The target was a GST N-terminal domain-containing protein from Alphaproteobacteria, possibly just one domain of it. Its site consisted mostly of loops, some near the start of the chain and a proline-rich one near the end, together with arginines from nearby helices.

Target sequence: MKLYYSEGSPFARKVRIVLIEKGLAFESDVANGLRSPESASTPTMAVPVLEDGALRLWESDLIVDYLLRTYPAAESPANTQPPLTPWLARPDNHWQDMATLAMIATCAASMVNLRLMLSDGITPENSDYLARQKTRFERCLDALEKTVTDEGFAPGWFSIMDIALICPLVFCETRGVTAWRGRPKLDALVDRHQARPSLLATPISALPPLAPRYIVERRSAA

Starting design, a 66-residue minibinder: VEEYVALFRKAFEAEKAAGRAEQVLREIIGDYLPDDAVELLKLIENPGLSYDAIFEAVVETFRRNN

All structures and binding effects here are model predictions, and experiments might show otherwise.

In the starting model, the binder's first two helices lay along the target's P203 to A211 loop, with binder Y4, L7, F8 and Y32 gathered around target P208. From helix 2, the acidic E27 and D31 faced the target's arginines, while D35 in helix 3 paired with target R35. Each variant was made from the best design so far, the working design, and compared with it. Swaps always refer to binder residues.

The first variant combined E27->R, A37->V and L41->R, and was predicted to destabilize the complex greatly. No reliable pose emerged. E27 had formed a salt bridge with target R175 and hydrogen bonds with target S205, while A37 and L41, in helix 3, had lain by target N32 and V30. Putting a positive charge opposite R175 was a plausible cause, though the swaps were not separated.

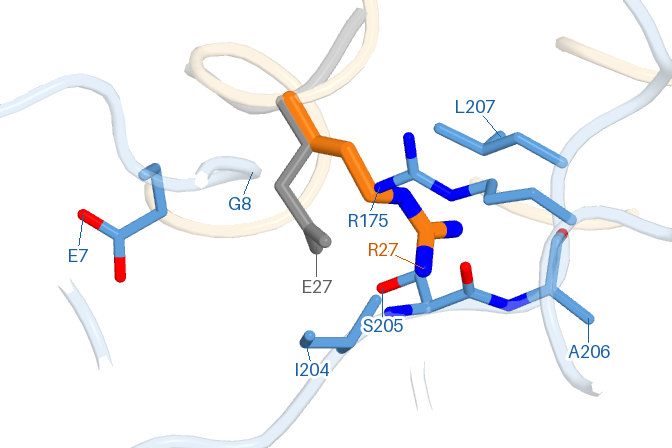
E27->R near target E7, R175 and S205, with the variant laid onto the earlier pose; the old side chain is gray, the new one orange and target residues blue. Here and below, any dashes link polar atoms that lie close in one sampled model; a bond that most other predictions lack is treated as absent in the text.

D31->N gave a predicted loss. The aspartate had formed salt bridges with target R115 and R175, and the variant could not be placed with confidence. Asparagine has nearly the same shape but no charge, which suggested that the charge mattered here.

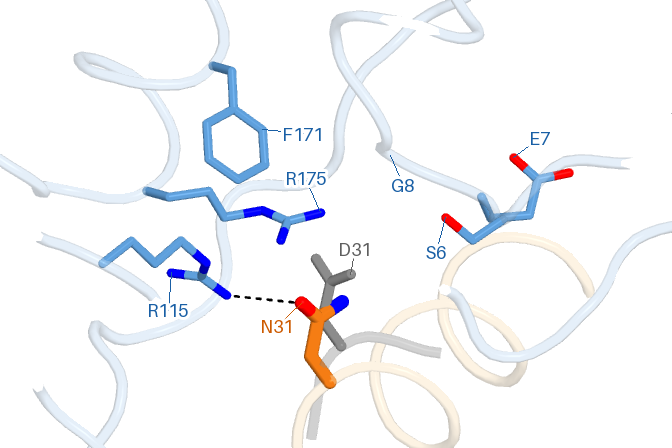
D31->N beside target R115, F171 and R175.

D31->Y was also predicted to destabilize the complex, leaving the pose uncertain. An aromatic ring can stack against arginine, but a bulky, neutral tyrosine apparently could not substitute for the salt bridges.

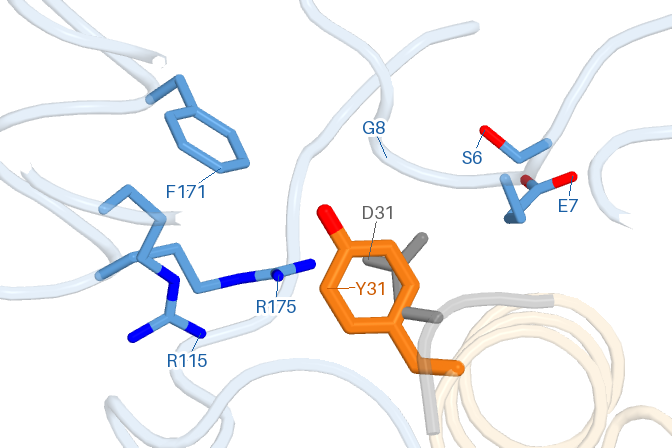
D31->Y with target R115, F171 and R175.

With E27->S, in helix 2, the result was a predicted loss and no dependable pose. Serine can form hydrogen bonds, but it is uncharged and probably too short to engage target R175 and S205 as glutamate had.

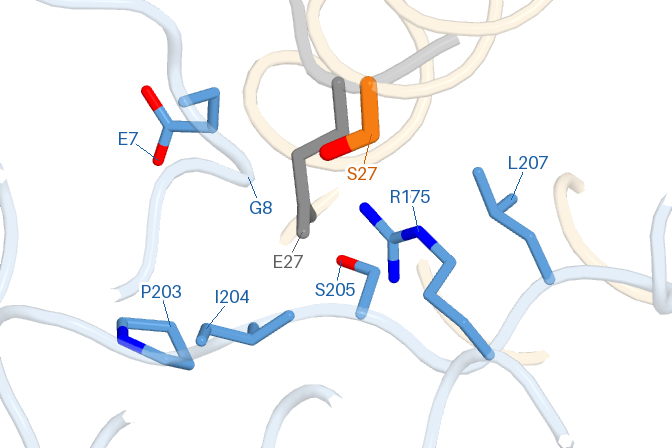
E27->S near target E7, R175 and S205.

E27->N likewise came out as a predicted loss, with the binder's placement unresolved. The amide offered more reach than serine but still no charge to pair with target R175, so polarity alone seemed insufficient.

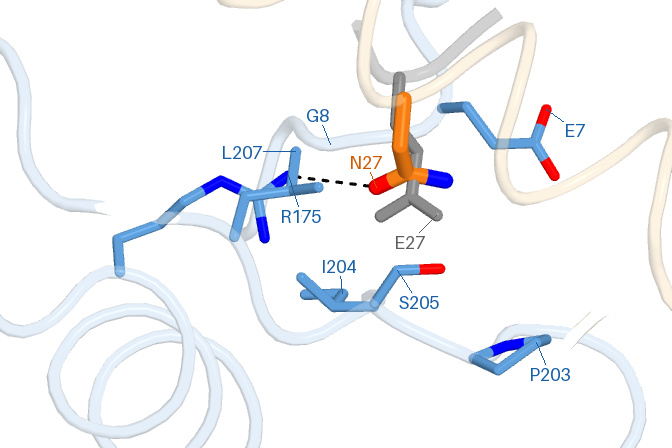
E27->N among target R175, I204 and S205.

Together, R26->A, E27->K and D35->L produced a large predicted loss. The model found no convincing pose. The swaps removed the side chain lying against target E7 and V30, reversed the charge facing target R175, and took away the acid paired with target R35. Any of these could have contributed.

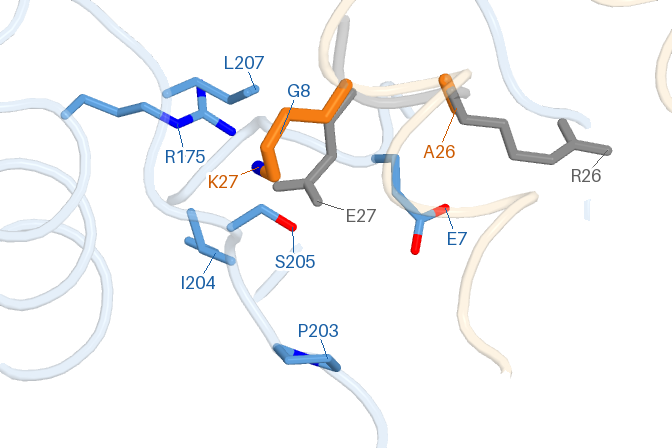
E27->K and R26->A near target E7, R175 and S205, with the variant superposed on the earlier pose.

R26->L, in helix 2, was predicted to stabilize the complex. Leucine kept arginine's contacts with target E7 and V30 and also reached target L34, so a nonpolar side chain may have suited those hydrophobic neighbours. Nearby packing shifted too: binder R20 replaced Q23 against target P203, and binder E27 traded target I204 for G8. This variant became the working design.

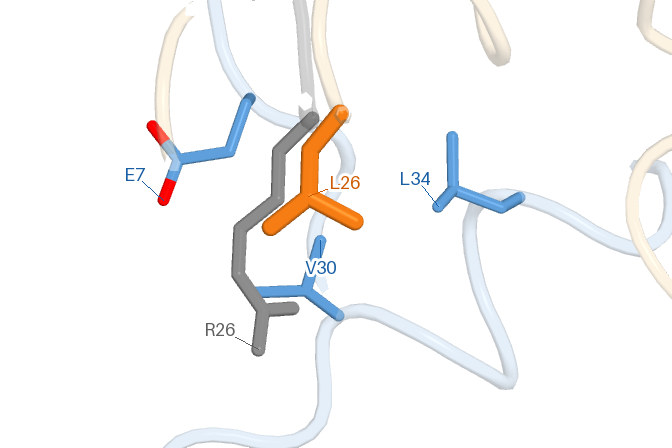
R26->L beside target E7, V30 and L34.

Shortening the neighbouring acid with E27->D brought a predicted loss. Aspartate preserved the salt bridge to target R175 and hydrogen-bonded to the backbone of target G8, but the hydrogen bonds to target S205 disappeared, as did the one from binder Q23 to the backbone of target P203. Glutamate's extra carbon seemed necessary to reach both R175 and S205.

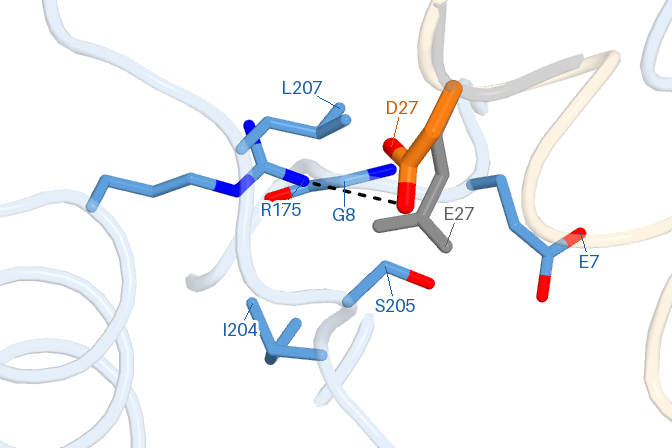
E27->D with target G8, R175, S205 and L207.

Q23->W, earlier in helix 2, was predicted to destabilize the complex. Tryptophan still touched target E7 and added packing against target P203 and I204, but it gave up glutamine's hydrogen bond to the P203 backbone. Binder V24 also lost contact with target S205. The larger surface apparently did not repay those losses.

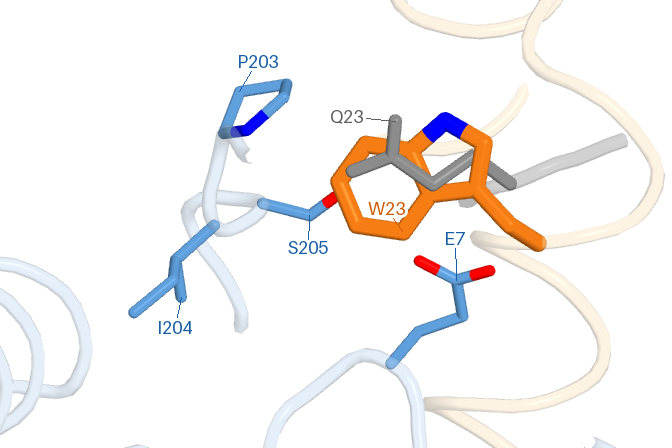
Q23->W near target E7, P203 and I204.

At the binder's C-terminus, N66->Q yielded a predicted gain. Neither residue made steady contact with the target, so the contacts did not explain the result. The swap joined L26 in the working design.

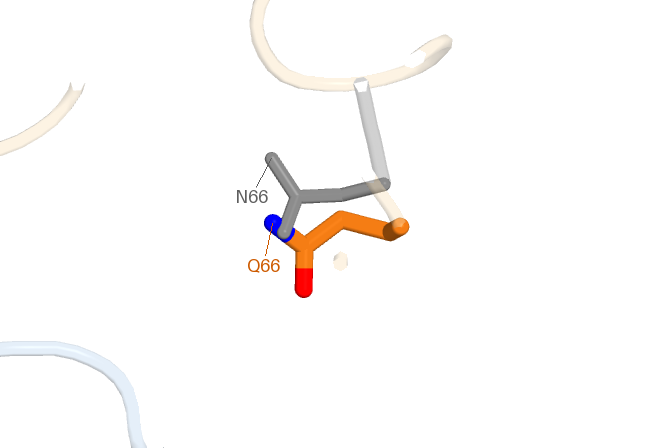
N66->Q, with no target residue close enough to be drawn.

G30->Y, in helix 2, led to a predicted loss. Glycine had only grazed target L34, whereas tyrosine rested against target V30 and hydrogen-bonded to the target backbone at V30 and A31. Meanwhile, binder L41 lost its packing on target L34. That may have offset the new bonds, though the cause was unclear.

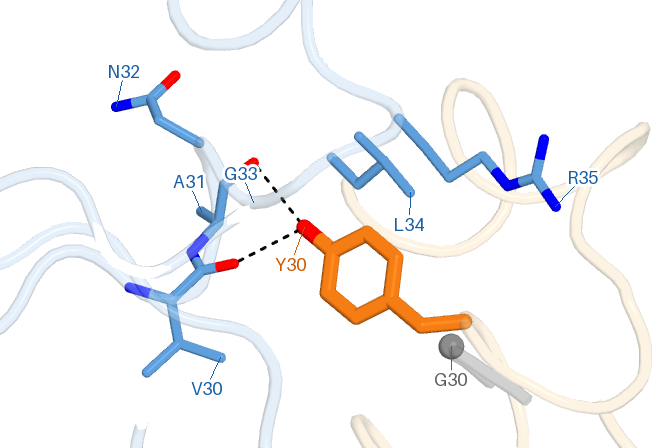
G30->Y alongside target V30, A31, N32 and L34.

The combination of F8->W, E15->D and Y32->M was predicted to destabilize the complex severely, and it had no trustworthy pose. In helix 1, F8 had touched target P208 and E15 target S205. Y32 had covered target L207, P208 and L210 while hydrogen-bonding to the P208 backbone. Aromatic rings sit well against proline, and methionine lacks both ring and hydroxyl, but its share of the loss was unknown.

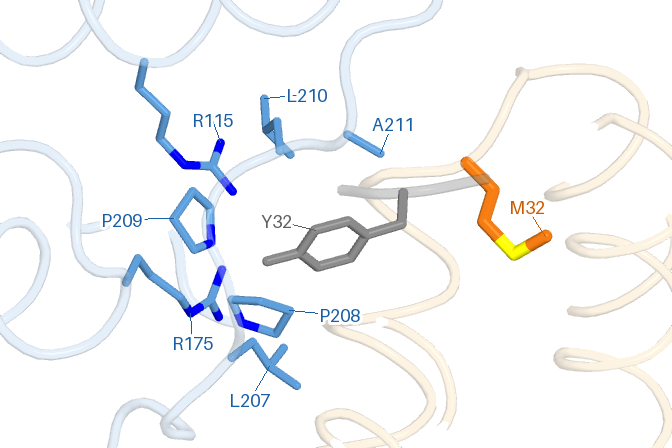
Y32->M near target L207, P208 and L210, with the variant placed on the earlier pose.

A large predicted loss followed from L7->E, E15->T and L26->I. The binder adopted a different pose: positions 7 and 15 left target P208 and S205, and position 26 moved from target E7 and V30 to L207. Introducing a charge against the proline may have unsettled helix 1, although no swap was tested alone.

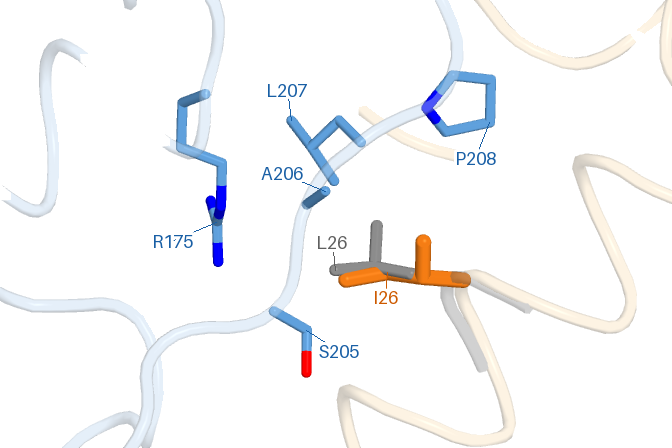
L26->I near target S205, L207 and P208, with the old binder laid onto the new pose.

E27->I, P34->D and E45->S together gave a large predicted loss, without a credible pose. P34, in a binder loop, had made no steady contact, and E45, in helix 3, had only brushed target A31. Isoleucine's inability to bond with target R175 and S205 was the likeliest explanation, though replacing proline could also have altered the binder's shape.

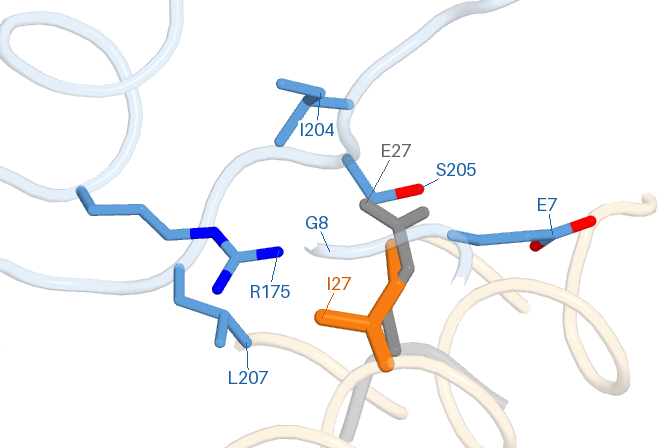
E27->I with target E7, R175 and S205.

The variant carrying A11->V, E27->R and F62->Y was predicted to destabilize the complex strongly. Its pose was again uncertain. A11, in helix 1, had only just reached target A206 and L207, and F62, in helix 4, had no lasting contact. Suspicion therefore fell on the arginine facing target R175, without isolating it.

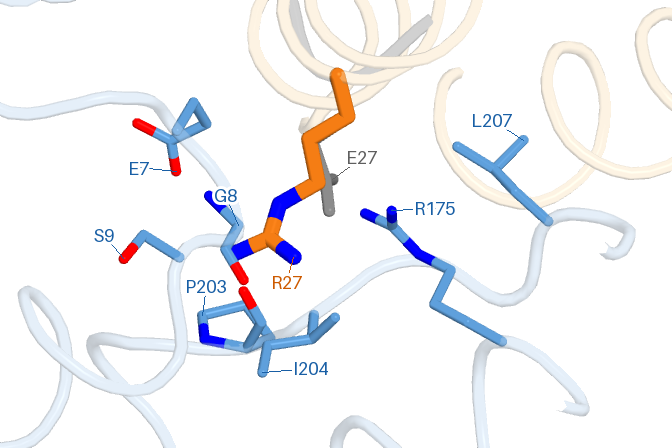
E27->R near target E7, G8 and R175, with the variant overlaid on the earlier pose.

On its own, E27->M caused a large predicted loss, and the binder could not be reliably positioned. Methionine has roughly glutamate's reach but no carboxylate. Filling the space between target R175 and S205 thus seemed of little use without the salt bridge and hydrogen bonds.

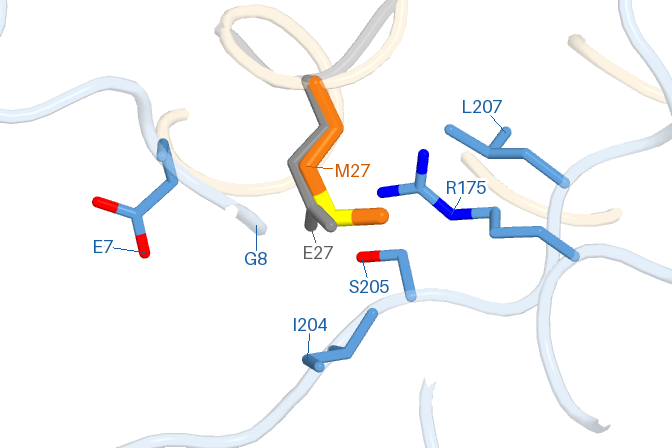
E27->M beside target R175, S205 and L207.

E27->K alone was predicted to destabilize the complex greatly, also without a clear pose. Lysine probably turned the attraction to target R175 into repulsion. This supported the idea that charge reversal had hurt the earlier combinations containing K27 or R27.

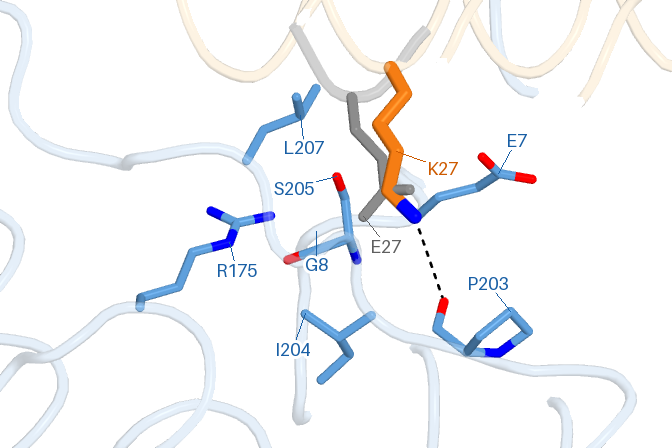
E27->K among target E7, R175 and S205.

Combining L26->R, G30->Y and V38->F produced a large predicted gain. The restored arginine still lay against target V30 and now formed a salt bridge with target E7. Tyrosine, where glycine had offered almost nothing, packed against target S6 and hydrogen-bonded to the backbone of target V30 and to both the backbone and side chain of target N32. Its own backbone bonded to target R35. In helix 3, V38 had lacked steady contact, but F38 settled against target R35, and binder D35 regained its salt bridge with that arginine. In exchange, binder D31 lost its salt bridge to target R115, and binder L41 left target L34.

Tyrosine alone had been a predicted loss, and leucine had earlier been favored at 26, so the benefit seemed to depend on context. Perhaps Y30 and F38 held the target's V30 to R35 loop together, but no single swap could take the credit. All three were carried forward.

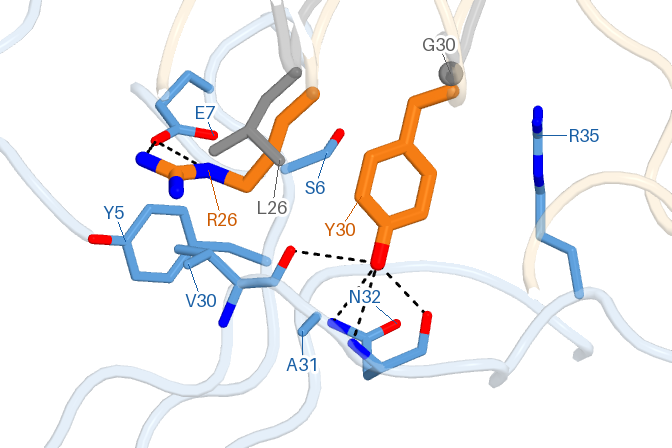
G30->Y and L26->R with target S6, E7, V30, N32 and R35.

That variant was the best overall, with a confidently modelled interface and a large predicted gain over the start. Since position 26 had returned to arginine, the net swaps were G30->Y, V38->F and N66->Q.

Final design: VEEYVALFRKAFEAEKAAGRAEQVLREIIYDYLPDDAFELLKLIENPGLSYDAIFEAVVETFRRNQ

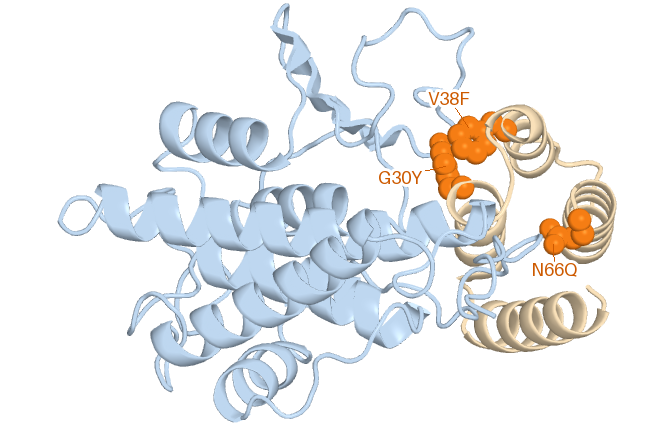
The whole final complex, with the target pale blue, the binder pale orange and side chains that differ from the start as orange spheres.

For this target, the predictions favored an acidic centre on binder helix 2. Position 27 needed glutamate, with the charge to pair with target R175 and the length to bond with target S205. Position 31 favored aspartate, which also paired with R175, and position 23 favored glutamine, bonded to the target's P203 backbone. Aromatic and aliphatic side chains at binder Y4, L7, F8, I28 and Y32 covered the target's L207 to A211 stretch, though none was tested singly. On the other flank, the predictions favored binder R26, Y30 and F38 as a set, with D35, engaging target E7 and the V30 to R35 loop.

The changes to avoid were a shorter, neutral or positive side chain at 27, a neutral one at 31, tryptophan at 23, and tyrosine at 30 without its accompanying swaps. Added contacts did not by themselves bring a predicted gain, so each swap had to be judged by what it displaced as well.